# Side-chain changes in an antibody Fv against an OTU domain-containing protein

The target is an OTU domain-containing protein from Endopterygota: MKREVLKIQGLLVPHHVVPIKGDGSCLFRALSFLIFNSQKQAPLVRRQIVQLVASDWHSFGILSHDANGDNYRSSADYLEEMSQPYCYGGYCELKAAARIYNYRFEVFRSGELYADAGNHGRAVRRLRFTRDLSCGHFDAYVPA

The starting binder is an antibody Fv: VH: QVQLVESGPGRVKPSQTLSLTCTVSGDSISSKNYGWNWIRQPAGKELEWIGRIYSDGSTRYNPSLKSRVTISVDRSKNEFSLTLNSVTAADTAVYFCGRSGKFDIFDYWGQGTLVTVSS VL: AIQMTQSPSTLSASVGDRVTITCRASQDIIKWVAWYQQKPGKAPKLLIYDASFLHSGVPTRFSGSGSGTEFTLTISSLQPDDFASYYCQQYVSQATFGRGTKVEIK

Folding the sequences together gives this model.
């Protein structure tokens, strides 16, 4: 298992990378692993997230992004497209996951905290985010 | 390596149509990874995003300009164009074309062309 | 639309100074801010994206920080090439820009 070091509260803490297949389901597989200790629930995780986002569009709509990076124009468009397994999730979906599940999610990029969702004091689950100007990918972290 | 060059008339009369073309070299406008954008800057004012076109022909426009704006692509010439109808003095600006990736991060810009709207 | 409020509008500085420019968003934009440098008569150049990530070829004296609604661009030791205007831009939604900060010779 690949090993990386994360900067957490000023300390360097080793973690193992749990590699996730690079396709439209990568966030949902990473979340499934962090929540259920298995990637097999990724379709369930997607359904629950997409349904919450669509049902509370006022809170989530501005954070939603389609394949081009544009906000979805309506909850109906979001629900239709984001229900498909080829559609990538991002921060909108992570924030929804934090509301649905009893975890705090922390996203690291190049070993530094990049984004987070969920209340302090909750059990922490950590994601690895990599991107350039054109594409991004999620893996999971587990403590070494 | 990637270059964008704006071209078109420097002066347009009020109520007429402003038309500009951006010629792209070092990259293909048919690539599905990029959006092709128009951004303008009136003298002493903030940059304003006008809109973009994607390789599949789909467009997004700034809502404040949407009724007057058309962006189009000519794949055979590797060019994309801006049409802005019914111009006024408020449309006087330097017009830039720009490339964006998945999000509105503009990594390559043209040098800009000044368009003056005057009688 | 998300408003970007940039300060100061003009900043006088000398070569070697540490320069800090701030940008405030009208709502939470997480870390989705880019910074551009623009010299008179030239196109803007991308300096920083995702709040703190240097674009390829940008000198390490440039740095960015912040999250949520407050962001900064810092030039650790101003060089002659750095006298220019600087703009922040958000990309949570439709791109909007700050009004710019002109960094001038003191």
């Amino acid at each position: 298992m690949k090993r990386e070091v994360l900067k957490i509260q000023g300390l360097l803490v080793p973690h193992h990378v749990v590699p996730i297949k690079g396709d439209g389901s990568c966030l949902f597989r990473a979340l499934s692993f962090l929540i259920f200790n298995s990637q097999k629930q990724a379709p369930l995780v997607r359904r629950q997230i997409v349904q919450l986002v669509a049902s509370d569009w006022h809170s989530f709509g501005i954070l939603s992004h389609d394949a081009n990076g544009d906000n979805y124009r309506s909850s109906a468009d979001y629900l239709e497209e984001m229900s498909q397994p080829y559609c990538y999730g991002g921060y909108c979906e992570l924030k929804a996951a934090a509301r649905i599940y009893n975890y705090r999610f922390e996203v690291f990029r190049s070993g530094e905290l990049y984004a987070d969702a969920g209340n302090h004091g909750r059990a922490v689950r950590r994601l690895r985010f990599t991107r350039d100007l054109s594409c991004g990918h999620f893996d999971a972290y587990v403590p070494a | 390596q990637v270059q964008l060059v704006e071209s078109g008339p420097g002066r347009v009369k009020p109520s007429q149509t402003l038309s500009l073309t951006c010629t792209v070299s070092g990259d293909s406008i048919s690539s599905k990874n990029y959006g092709w954008n128009w951004i303008r800057q009136p003298a002493g004012k903030e940059l304003e995003w006008i809109g973009r076109i994607y390789s599949d022909g789909s467009t997004r426009y700034n809502p404040s300009l949407k009724s007057r704006v058309t962006i189009s692509v000519d794949r055979s010439k590797n060019e994309f164009s801006l049409t802005l109808n019914s111009v006024t003095a408020a449309d006087t600006a330097v017009y830039f074309c720009g490339r964006s990736g998945k999000f509105d991060i503009f990594d390559y810009w043209g040098q800009g062309t000044l368009v003056t709207v005057s009688s | 639309a998300i408003q970007m409020t940039q300060s100061p509008s003009t900043l006088s500085a000398s070569v070697g100074d540490r320069v800090t420019i701030t940008c405030r968003a009208s709502q939470d934009i997480i870390k989705w801010v880019a910074w551009y440098q623009q010299k008179p008569g030239k196109a803007p150049k991308l300096l920083i994206y995702d709040a703190s990530f240097l674009h390829s070829g940008v000198p390490t004296r440039f740095s960015g920080s912040g999250s949520g609604t407050e962001f900064t661009l810092t030039i650790s030791s101003l060089q002659p090439d750095d006298f220019a205007s600087y703009y922040c831009q958000q990309y949570v939604s439709q791109a909007t820009f700050g009004r710019g900060t002109k960094v001038e010779i003191k």

The target site includes helical Ile62, Leu63 and Tyr91, a loop from His65 to Arg73, strand residues Arg109, Tyr114 and Arg131, and a loop bearing Leu133. Numbering is sequential along each chain rather than following an antibody scheme.

All structures and outcomes here are computational predictions, untested by experiment. Each step modifies the current lead, initially the starting design.

## 1. Light-chain Lys31 to His and Asp50 to Met

Together, these swaps likely make the binder neither tighter nor looser than the current lead. In CDR-L1, His31 still rests against target Tyr114 and adds a hydrogen bond to its backbone. In CDR-L2, Met50 gives up salt bridges to target Arg109 and Arg131, packing against Tyr114 and Leu133. The new contacts may offset the lost charge pairing. Neither swap is kept.

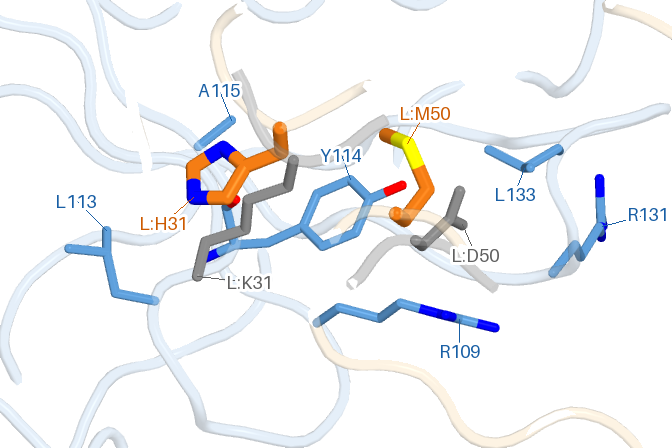
Light-chain Lys31 to His and Asp50 to Met near target Arg109, Tyr114, Arg131 and Leu133, with old side chains gray, new ones orange and target residues blue. Throughout, dashed lines are the polar contacts of just the one model drawn; a bond that most other predictions lack is treated as absent in the text.

## 2. Heavy-chain Asp107 to Ser

Set against the current lead, this variant is indistinguishable in predicted binding. Asp107, in CDR-H3, lies against target Leu133, whereas serine makes no lasting contact. A carboxylate is a poor partner for leucine, so probably little is lost. Asp107 stays.

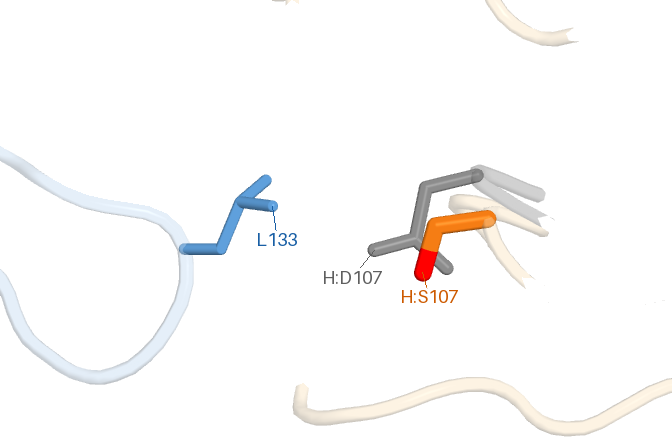
Heavy-chain Asp107 to Ser beside target Leu133.

## 3. Light-chain Val92 to Leu

This swap is a predicted improvement on the current lead. Both residues, in CDR-L3, touch target Ile62 and hydrogen-bond through their backbone to His65 and Asn71, but leucine also reaches Leu63. The longer side chain plausibly buries more of this hydrophobic helical patch. The variant becomes the lead.

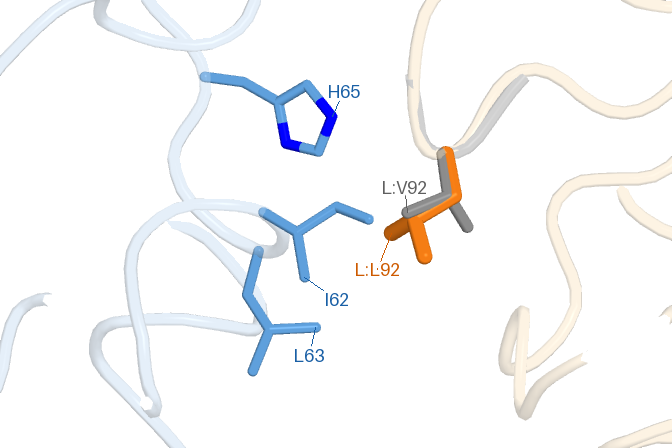
Light-chain Val92 to Leu with target Ile62, Leu63 and His65.

## 4. Heavy-chain Lys102 to Arg

Modelling this swap suggests poorer binding. Lys102, in CDR-H3, nestles against target Gly69 and Ser134 and forms a main-chain hydrogen bond with Leu133. Arginine preserves that bond but trades the packing for a hydrogen bond to the target's Asp66 backbone. With charge unchanged, the broader guanidinium group may simply fit less well. Lys102 stays.

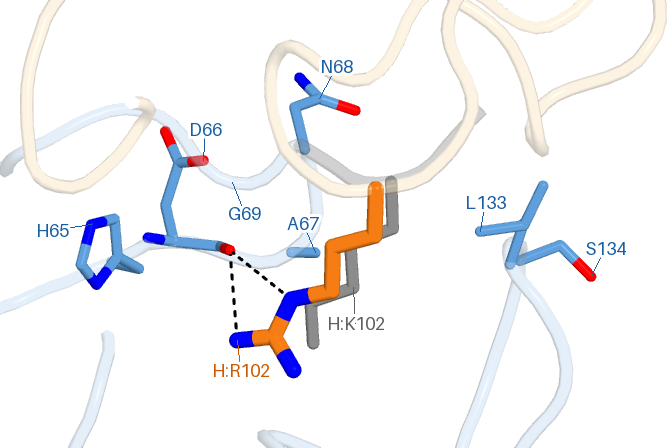
Heavy-chain Lys102 to Arg among target Asp66, Gly69, Leu133 and Ser134.

## 5. Light-chain Lys31 to Arg and Trp32 to Tyr

These CDR-L1 swaps likely make a tighter binder than the current lead. Arg31 lies against target Tyr114, as lysine does. Trp32 contacts target Tyr91 and Tyr114, while Tyr32 settles against His65 instead. Arginine can stack on aromatic rings, and the smaller tyrosine may sit more comfortably, but neither swap can be credited separately. Both pass into the new lead.

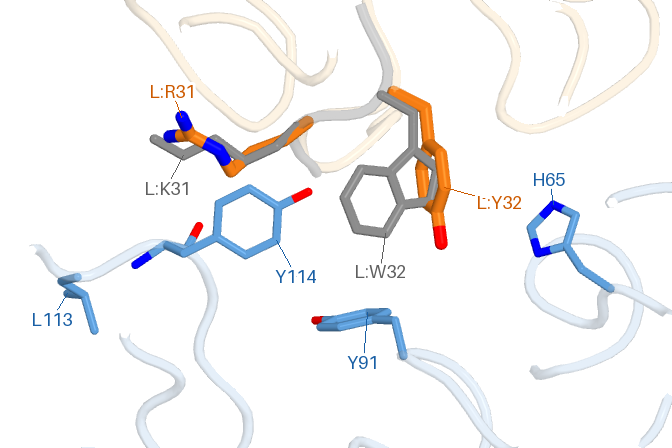
Light-chain Lys31 to Arg and Trp32 to Tyr near target His65, Tyr91 and Tyr114.

## 6. Heavy-chain Phe103 to Leu

Compared with the current lead, this variant is far inferior in predicted binding. Leucine, like Phe103 in CDR-H3, contacts target His65 and Gly69, but the main-chain hydrogen bond to Asn68 disappears. A flat ring probably fits against histidine and an exposed glycine backbone better than a branched side chain does. Phe103 is retained.

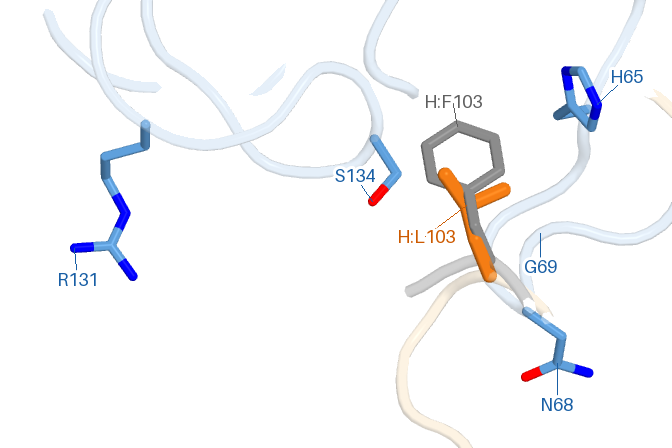
Heavy-chain Phe103 to Leu beside target His65, Asn68 and Gly69.

## 7. Heavy-chain Tyr54 to Trp

The prediction for this swap is no change from the current lead. Tryptophan maintains the CDR-H2 contact with target Asn68 but lacks tyrosine's hydrogen bond to Asp70, which therefore seems dispensable. The lead is unchanged.

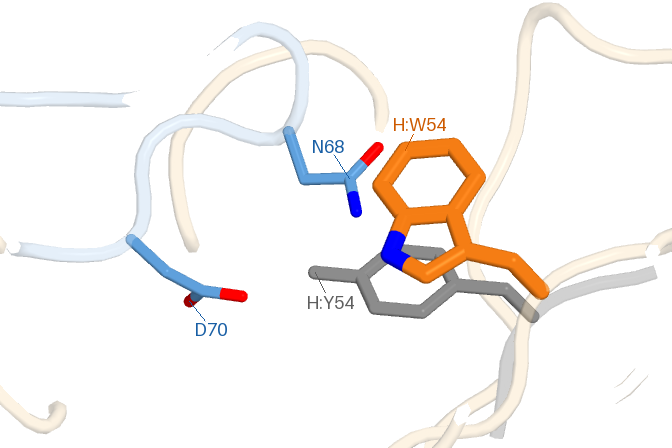
Heavy-chain Tyr54 to Trp with target Asn68 and Asp70.

## 8. Light-chain Ile30 to Gly

Modelling this swap suggests essentially unchanged binding. Removing the CDR-L1 side chain abolishes its contact with target Tyr91, implying that this hydrophobic pairing contributes little. Ile30 remains.

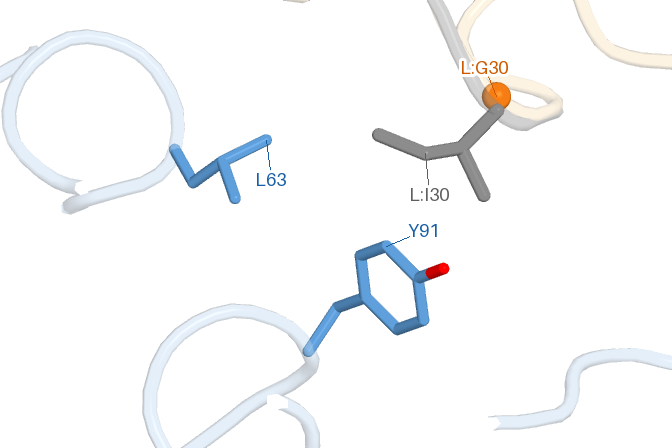
Light-chain Ile30 to Gly near target Leu63 and Tyr91.

## 9. Heavy-chain Tyr54 to Leu and light-chain Arg31 to Tyr

This pair likely leaves binding about as tight as in the current lead. Heavy-chain Leu54 only grazes target Asn68 and cannot hydrogen-bond to Asp70. Light-chain Tyr31 keeps the contact with target Tyr114 and extends to Ala115. Both positions may be tolerant, or a gain may mask a loss. Neither swap is adopted.

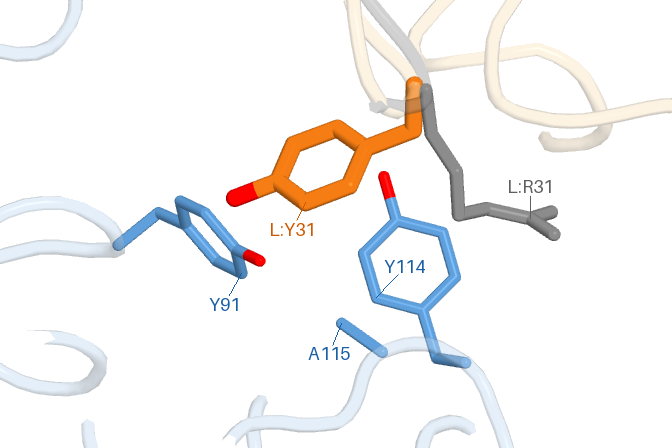
Light-chain Arg31 to Tyr near target Tyr91, Tyr114 and Ala115.

## 10. Heavy-chain Arg52 to Lys

Beside the current lead, this variant shows comparable predicted binding. Either positive side chain in CDR-H2 forms a salt bridge with target Asp70. Elsewhere, light-chain Asp50 loses its salt bridges and gains a hydrogen bond to target Tyr114, with no evident net cost. Arg52 stays.

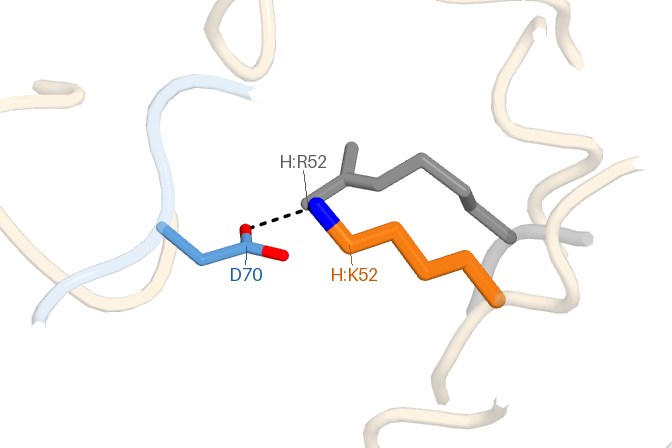
Heavy-chain Arg52 to Lys beside target Asp70.

## 11. Heavy-chain Lys102 to Tyr and light-chain Tyr49 to Gly

These swaps are predicted to be a large regression from the current lead. Heavy-chain Tyr102 spreads over target Ala67, Asn68, Gly69 and Cys135 and bonds to the Asp66 backbone, but loses the main-chain bond to Leu133. In the light-chain framework, Gly49 forfeits tyrosine's packing against target Leu133, and heavy-chain Ile105 also loses contact with it. Uncovering this leucine may be costly, as may bulk at position 102, but the effects cannot be separated. Both swaps are dropped.

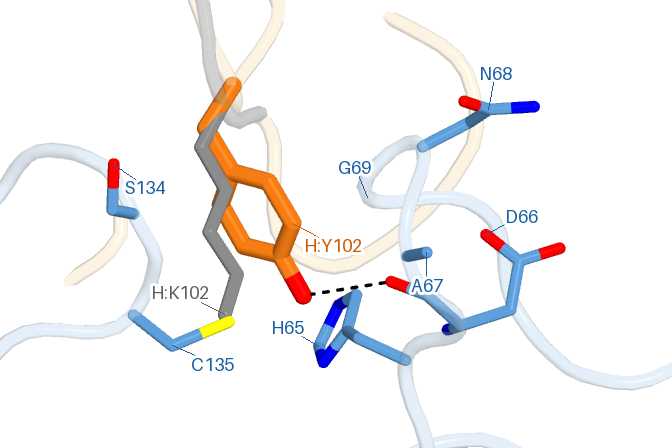
Heavy-chain Lys102 to Tyr along target Asp66, Ala67, Asn68, Gly69 and Cys135.

## 12. Light-chain Asp50 to Ser

Modelling this swap suggests weaker binding. Serine still touches target Tyr114 but cannot form salt bridges with Arg109 and Arg131, and heavy-chain Lys102 and Ile105 lose contacts with target Leu133. Since the bridges vanish harmlessly in steps 1 and 10, serine's problem may be that it offers nothing in exchange. Asp50 is kept.

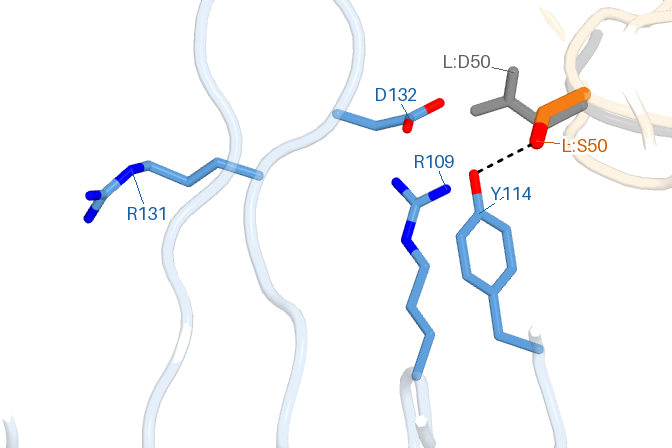
Light-chain Asp50 to Ser among target Arg109, Tyr114 and Arg131.

## 13. Heavy-chain Tyr54 to Trp and light-chain Asp50 to Tyr

This combination likely makes a much looser binder than the current lead. Heavy-chain Trp54 packs against and hydrogen-bonds to target Asn68, leaving Asp70. Light-chain Tyr50 touches target Tyr114 without the salt bridges, and CDR-H3 loses main-chain bonds to target Asn68 and Leu133, while gaining one to Gly69. Because Trp54 alone is neutral, suspicion falls on Tyr50, whose rigid ring may crowd the site. Neither is carried forward.

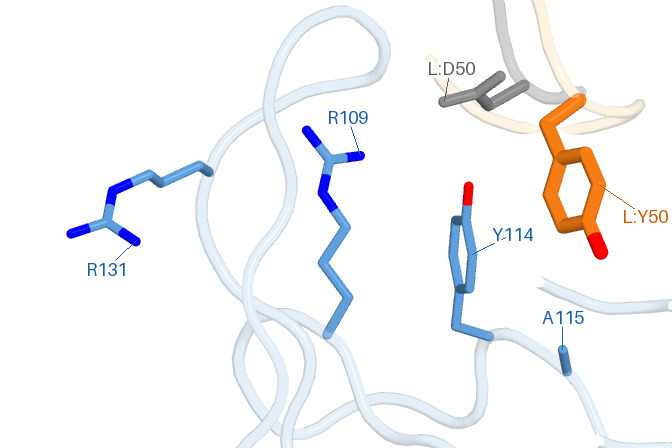
Light-chain Asp50 to Tyr among target Arg109, Tyr114 and Arg131.

## 14. Heavy-chain Arg52 to Asn and Asp107 to Tyr

Set against the current lead, this variant is about equal in predicted binding. Asn52 loses the salt bridge to target Asp70, and Tyr107 does not sustain contact with Leu133. Heavy-chain Arg60 still pairs with target Asp70, perhaps making Arg52 redundant. The lead stands.

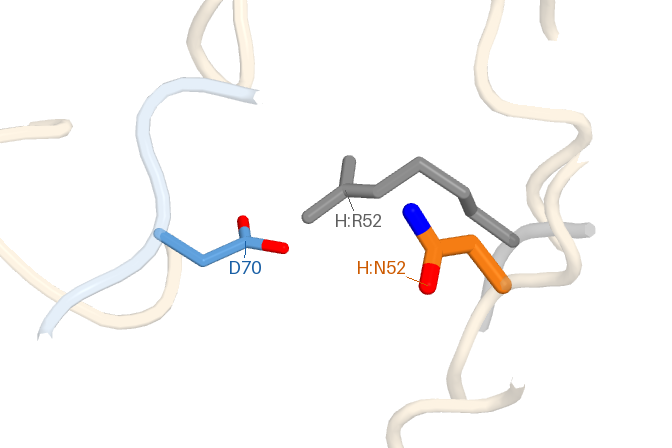
Heavy-chain Arg52 to Asn beside target Asp70.

## 15. Light-chain Leu92 to Thr and Ser93 to Arg

These CDR-L3 swaps bring a steep predicted decline from the current lead. Thr92 preserves the backbone hydrogen bonds to target His65 and Asn71 but no longer covers Ile62 and Leu63. Ser93 rests on target Ile62, whereas Arg93 merely brushes Ile62 and Asn71. Lost hydrophobic burial would agree with step 3, though arginine may share the blame. Both swaps are discarded.

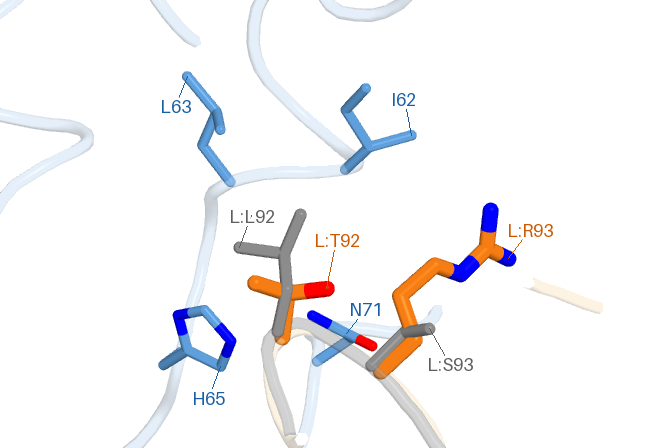
Light-chain Leu92 to Thr and Ser93 to Arg near target Ile62, Leu63, His65 and Asn71.

## The resulting design and the target's preferences

The best design is the lead from step 5, combining light-chain Val92 to Leu, Lys31 to Arg and Trp32 to Tyr. It is predicted to bind far better than the start, with a confidently modelled interface.

Its sequence is: VH: QVQLVESGPGRVKPSQTLSLTCTVSGDSISSKNYGWNWIRQPAGKELEWIGRIYSDGSTRYNPSLKSRVTISVDRSKNEFSLTLNSVTAADTAVYFCGRSGKFDIFDYWGQGTLVTVSS VL: AIQMTQSPSTLSASVGDRVTITCRASQDIIRYVAWYQQKPGKAPKLLIYDASFLHSGVPTRFSGSGSGTEFTLTISSLQPDDFASYYCQQYLSQATFGRGTKVEIK

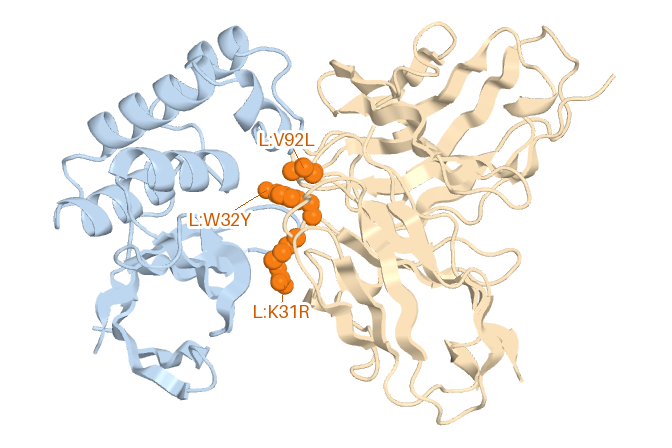
The final complex, with the target pale blue, the binder pale orange and side chains that differ from the start as orange spheres.

The predictions favor a light-chain leucine at 92 covering target Ile62 and Leu63, and the light-chain pair Arg31 and Tyr32 against target Tyr114 and His65. They favor heavy-chain phenylalanine at 103 and lysine at 102 along the target's His65–Gly69 stretch, with target Leu133 kept covered. Light-chain position 50 suits aspartate, facing target Arg109 and Arg131, although methionine is tolerated alongside His31. Heavy-chain positions 52, 54 and 107 and light-chain position 30 appear permissive, with no gain from the swaps tried.

The same predictions argue against leucine at heavy-chain 103, arginine at heavy-chain 102, and serine or probably tyrosine at light-chain 50. They also disfavor heavy-chain Tyr102 combined with light-chain Gly49, and light-chain Thr92 combined with Arg93. Well-fitted packing appears to matter more to this target than any single salt bridge.